The starting design was a 66-residue minibinder whose two helices, joined by an aspartate-rich loop, lay against a phasin domain-containing protein from sulfur-oxidizing symbionts. All structures and binding effects here are computed, not measured, and may be mistaken.

Target sequence: MNTQWIELTNKMTEDMYSAFKKLAETNVATMQDLVEKQAEMVSSCVESAQDNAEKLSSVKDVKEAMSLQSEIVRSCGEKMVGNYKEVTALLKDAQEGISSLVEENVKTAEANVEKVTAAAKKKAA

Starting design: LRRFFRRFFSRVFDANLDLMVRKFEKLFRRKLLDDDDDDDDARFPARHLIRSARRLSRRFRRAFRA

Computed backbone of the complex, before any changes:
Amino acid sequence: MNTQWIELTNKMTEDMYSAFKKLAETNVATMQDLVEKQAEMVSSCVESAQDNAEKLSSVKDVKEAMSLQSEIVRSCGEKMVGNYKEVTALLKDAQEGISSLVEENVKTAEANVEKVTAAAKKKAA
Amino acid sequence: LRRFFRRFFSRVFDANLDLMVRKFEKLFRRKLLDDDDDDDDARFPARHLIRSARRLSRRFRRAFRA
């Protein structure tokens, strides 16, 4: 009896630690991926602004310069929309992963508790 | 920008950690404490496991903020 309860307690403590660790790891990984996606979007827009500056220095027509500036603003806007879509997908995948992690660990814990309680009831009978 | 993400993910981690702790506590109470049979052998493991879950969650909260 005491040996089975001690073993259950140790096993479940280890499983809870592992589950919390995986949750922390998933959260950190998601944050790192999000930071990377934001940095990529910013870098892409900065490159567009630099290219715009180079092109504007060679353009003589004011109407052409305005058209070029408008196109760069539109292009950066498209990059921001694309980034929003990528961020939304990343967060959805993270949420699904967390939900699966919680369900799997609770299910495993339930099975372990049921195994030991069933064994304890046999001994008592 | 990084500071905003760090603060946001700290709150998300706290919420998900609380959720997981509550599910473990509910399981331990339901299976080890709320059995209609008066099973004193299960009381010590249940209290220990609930205490361990709370202790571990505080430890991870501190580590994540660091």

The binder's first helix laid a mostly hydrophobic stripe along the target. Its F5 and F9 sat around target M31 and L34, its M20 and F24 flanked target F20, and its K31 formed salt bridges with target E110 and E114. On the second helix, binder L49, L56 and F60 covered the target from T9 to K21. Substitutions always refer to the binder, and each step was compared with the parent sequence, the best design up to that point.

## Step 1: N16Q

N16Q raised computed binding. On the first helix, glutamine kept the asparagine's contacts with target L23 and I98 and added a hydrogen bond to target N27, while binder F9 lost its backbone hydrogen bond to that residue. The extra methylene probably brought the amide within reach of this polar spot among hydrophobic neighbors. N16Q entered the parent sequence.

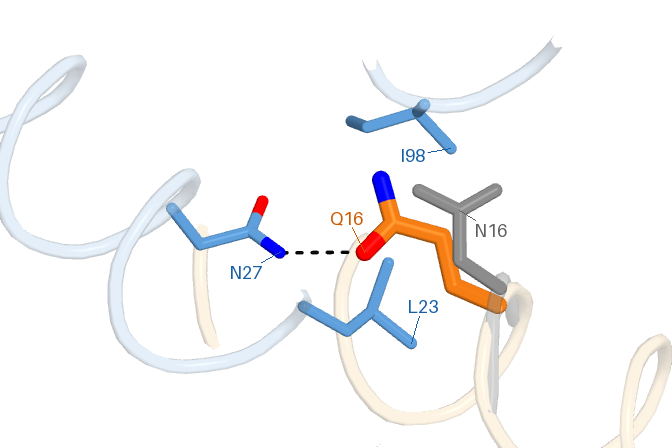
N16Q beside target L23, N27 and I98, with the old side chain gray, the new one orange and target residues blue. Only one of the repeated predictions is pictured each time, with dashes for its possible hydrogen bonds; the text goes by what most predictions agree on, which may be fewer bonds.

## Step 2: M20F+K23R

With M20F+K23R, computed binding fell sharply. The new phenylalanine kept the methionine's contacts with target F20 and V102 and also reached A19 and N105. Arginine, a turn along the first helix, held target V106 but lost V102. This step could not apportion the loss between the substitutions, and neither was kept.

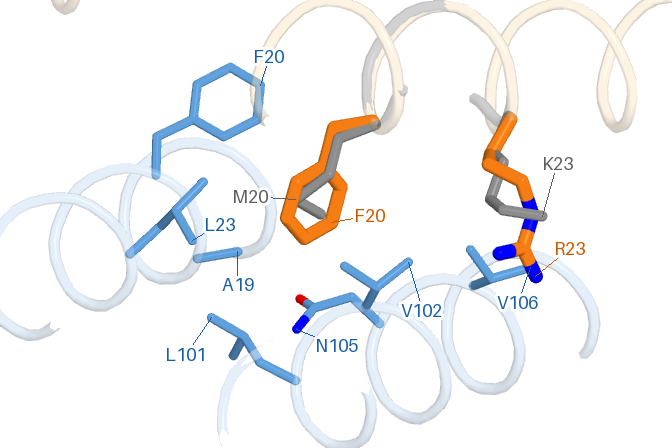
M20F+K23R near target A19, F20, V102, N105 and V106.

## Step 3: F60L

F60L sent computed binding far down. The second-helix phenylalanine had spanned target Y17, F20 and K21, whereas leucine touched only F20. A broad ring likely suited this patch of aromatic and long side chains better than a smaller aliphatic group. F60 stayed.

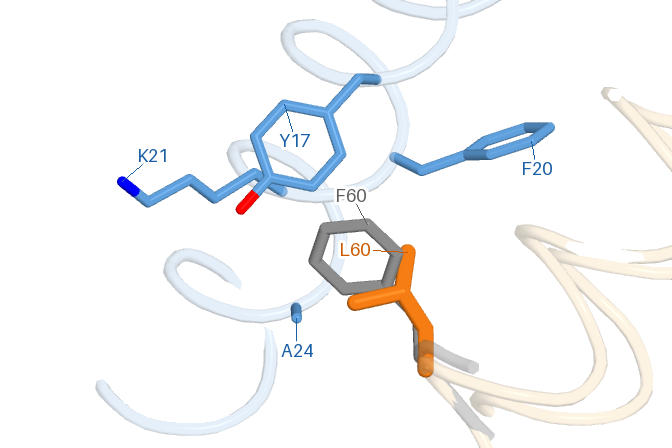
F60L with target Y17, F20, K21 and A24.

## Step 4: L19A

L19A left computed binding about level. Neither leucine nor alanine made lasting contact with the target from this first-helix position, which probably explains why trimming it mattered little. The parent sequence was unchanged.

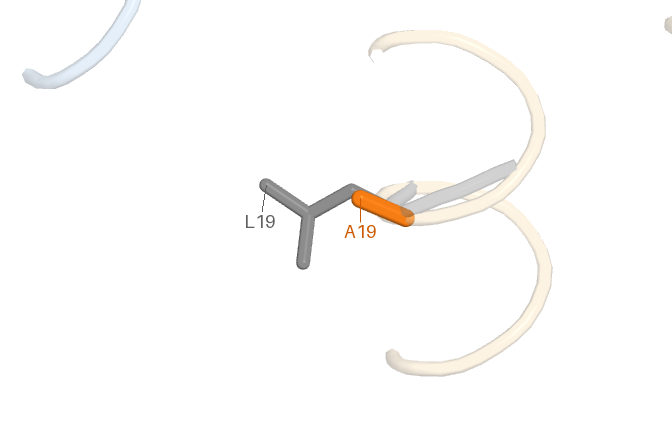
L19A, with no target residue near enough to be drawn.

## Step 5: F5Y+F64M

Computed binding hardly moved with F5Y+F64M. Near the binder's N terminus, tyrosine retained target M31, L34, V35 and Q38 and added a hydrogen bond to Q38. Near its C terminus, methionine stayed against target V28 and exchanged N27 for A24. The added hydrogen bond came with no net gain, and the pair was not adopted.

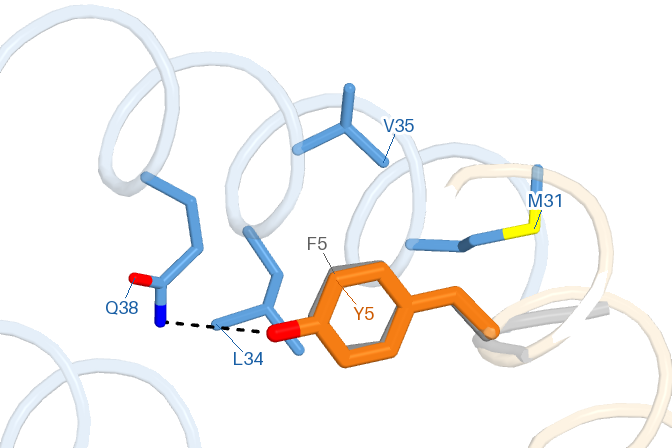
F5Y among target M31, L34, V35 and Q38.

## Step 6: L49D+L56F

L49D+L56F caused a large drop in computed binding. Binder L49 had rested against target T9 and M12, and binder L56 against M16, Y17 and F20. The variant could not be placed reliably on the target, so its contacts were unknown. Burying a carboxylate beside methionine may have been costly, or the larger ring may have crowded the second helix. Both leucines were retained.

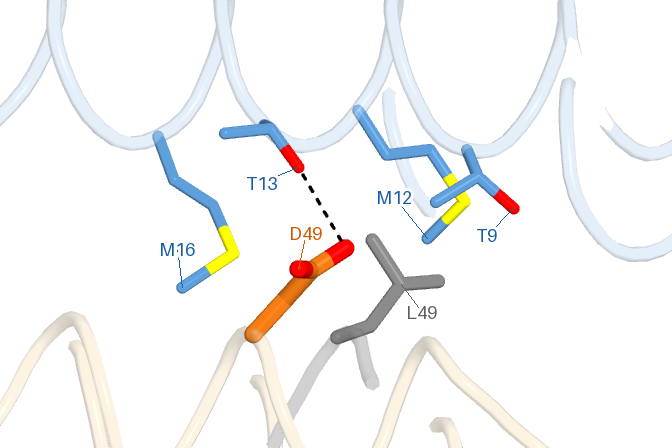
L49D near target T9, M12, T13 and M16.

## Step 7: F5H+Q16D

F5H+Q16D made little difference to computed binding. Histidine held target L34 and V35 and hydrogen-bonded to Q38, though it lost M31. Aspartate preserved the glutamine's contacts with target L23 and I98 and the hydrogen bond to N27. Since it is as short as asparagine, length alone evidently did not determine that bond. Neither substitution was carried forward.

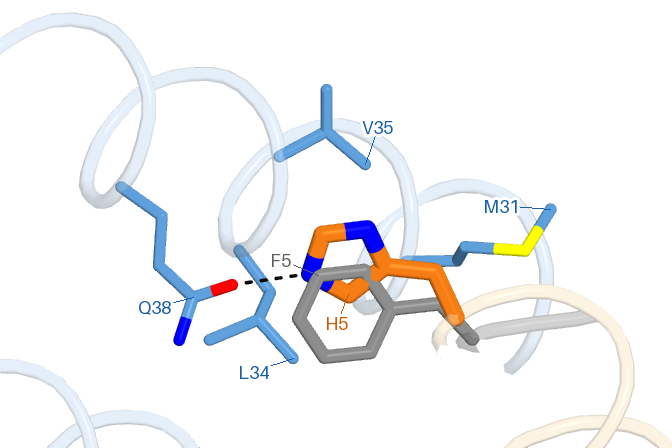
F5H beside target M31, L34, V35 and Q38.

## Step 8: F64M

On its own, F64M gave about the same computed binding as the parent sequence. Methionine again touched target A24 and V28, where phenylalanine had touched N27 and V28. This end of the second helix seemed to accept either hydrophobic shape, and F64 remained.

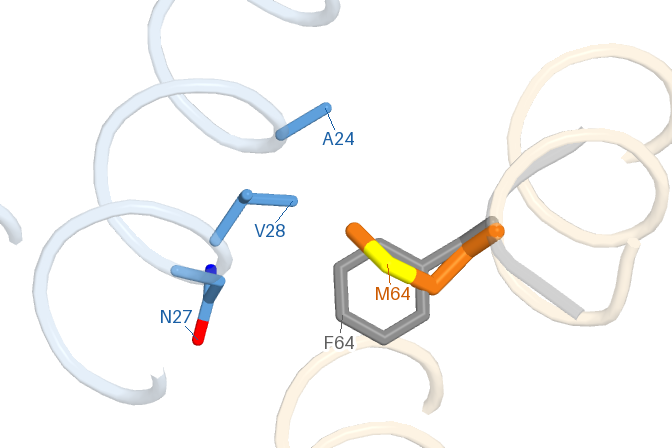
F64M with target A24, N27 and V28.

## Step 9: M20F

M20F alone lowered computed binding steeply. The ring added target A19, L23 and N105 to the methionine's contacts with F20 and V102. Farther along, binder F28 lost target M16, and binder K31 lost its salt bridge to E110. The rigid ring may have fitted poorly among the parent sequence's neighboring side chains, although the contacts did not establish why. The substitution was not kept.

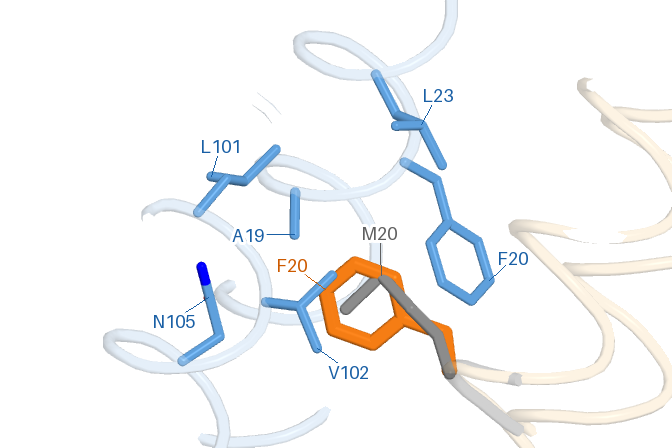
M20F among target A19, F20, L23, V102 and N105.

## Step 10: K23R+K31F

Computed binding went down with K23R+K31F. Arginine again lost target V102. Late in the first helix, phenylalanine touched target V113 and T117 but could not replace the lysine's salt bridges to E110 and E114, and binder L32 came away from target W5 and V113. Removing a positive charge from this acidic patch was a plausible cause, though neither substitution was isolated. Both lysines stayed.

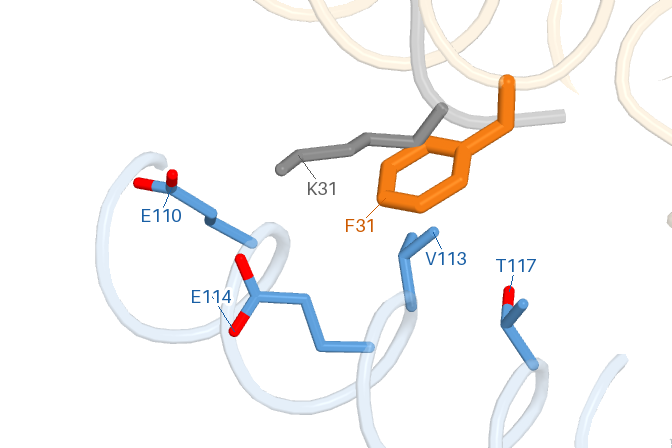
K31F near target E110, V113, E114 and T117.

## Step 11: Q16R

Q16R reduced computed binding. Arginine still lay against target L23 and I98, but hydrogen-bonded to Q95 instead of N27, and binder F9 regained its backbone bond to N27. Glutamine and aspartate had both engaged N27, while asparagine and arginine had not, suggesting that this partner mattered more than simply having a hydrogen bond. Q16 was retained.

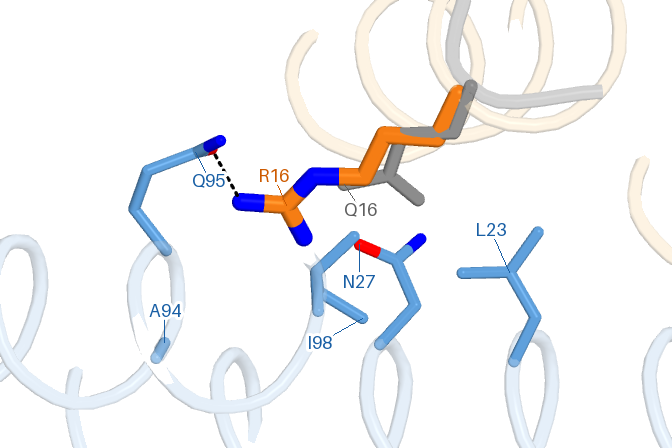
Q16R with target L23, N27, Q95 and I98.

## Step 12: L27N+K31L

A steep fall in computed binding followed L27N+K31L. Asparagine left target A109 and E110 for V106, while the new leucine took over A109 and E110 with no salt bridges. The binder shifted, and its distant F5 lost target M31, L34 and V35. Giving up a hydrophobic contact and a charge pairing together may have loosened the register of the first helix. The parent sequence stood.

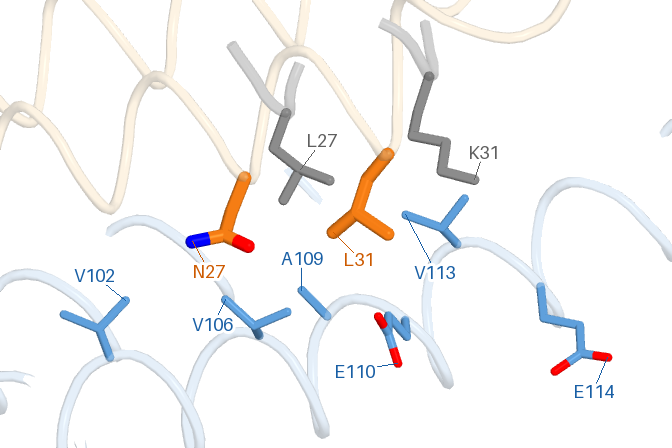
L27N+K31L near target V106, A109, E110, V113 and E114.

## Step 13: A42K

After A42K, computed binding was essentially unchanged. Both side chains touched target W5 from the start of the second helix, where there was presumably room for a long, charged residue to reach solvent. It was not adopted.

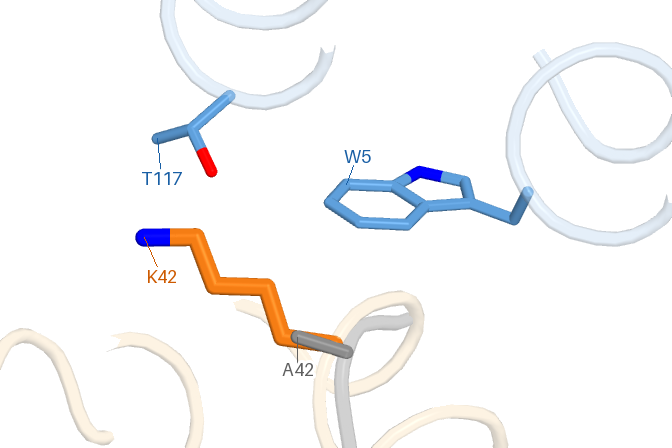
A42K with target W5 and T117.

## Step 14: R30Q

R30Q had no clear effect on computed binding. The first-helix arginine had formed a salt bridge with target E110, and glutamine made no persistent target contact. That bridge may have been dispensable because neighboring binder K31 also paired with E110. R30 stayed in the parent sequence.

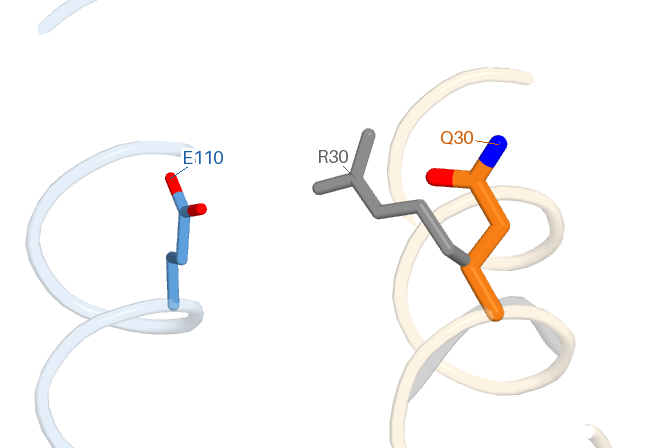
R30Q beside target E110.

## Step 15: L17I

L17I brought computed binding down. Isoleucine kept the leucine's contact with target F20 and added L23, so the contacts did not explain the decline. Its branching close to the backbone may have suited the first helix less well. L17 was kept.

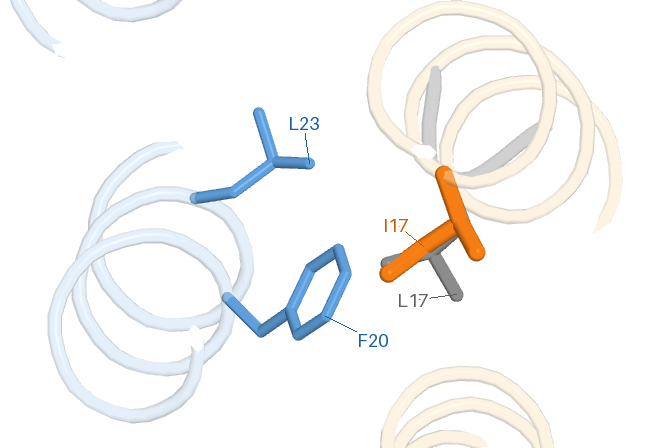
L17I against target F20 and L23.

## Step 16: M20F+F24Y

With M20F+F24Y, computed binding went up. The new phenylalanine added target A19 and N105 to F20 and V102. Tyrosine, one turn away, kept target M16 and A109, gained F20 and released N105. Binder F28 lost target M16 here too, so that loss alone could not explain the earlier M20F results.

Because M20F alone had been strongly unfavorable, its effect evidently depended on position 24, perhaps through how the two rings shared the space around target F20. F24Y was never tried alone, so its separate contribution remained unknown. Both substitutions were kept.

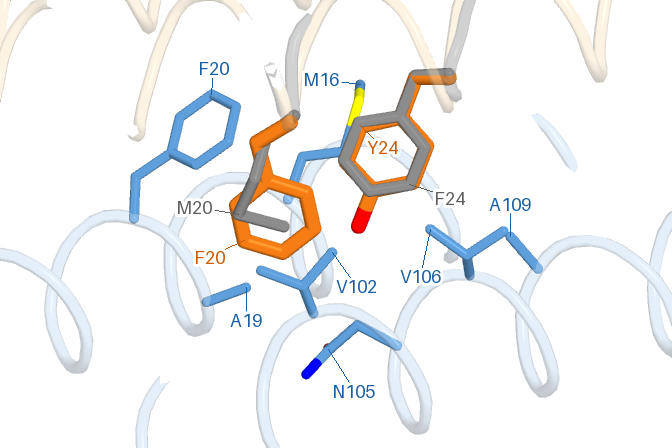
M20F+F24Y among target M16, A19, F20, V102, N105 and A109.

## The resulting design

The best design overall carried N16Q+M20F+F24Y. Its computed binding was higher than the starting design's, and its interface was predicted with confidence.

Final sequence: LRRFFRRFFSRVFDAQLDLFVRKYEKLFRRKLLDDDDDDDDARFPARHLIRSARRLSRRFRRAFRA

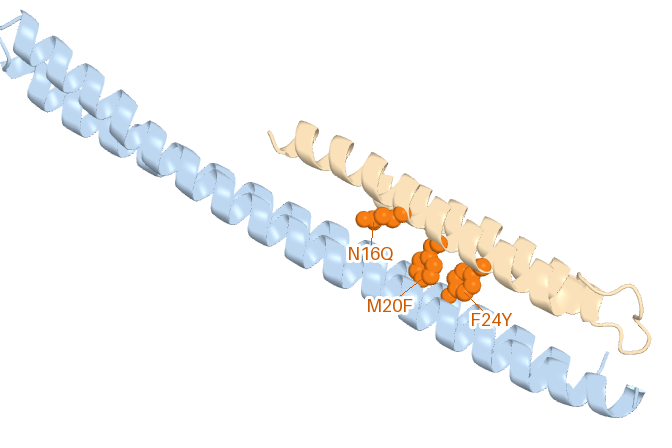
The final complex, with the target pale blue, the binder pale orange and the side chains changed from the start as orange spheres.

## What the predictions favored

The predictions favored hydrophobic coverage of target M16, Y17 and F20 by both helices. That meant a broad ring at binder position 60, leucine rather than isoleucine at 17, and phenylalanine at 20 only when paired with tyrosine at 24. At binder position 16, they favored a polar side chain that hydrogen-bonded to target N27, as glutamine and aspartate did.

Paired substitutions also supported keeping binder K31 by target E110 and E114, and leucines at 27, 49 and 56, although their individual roles were not separated. Binder positions 5, 19, 30, 42 and 64 tolerated the replacements tried. The changes to avoid were shrinking the ring at 60, placing arginine at 16, introducing M20F without F24Y and, less certainly, removing the charge at 31 or putting polar residues at 27 or 49.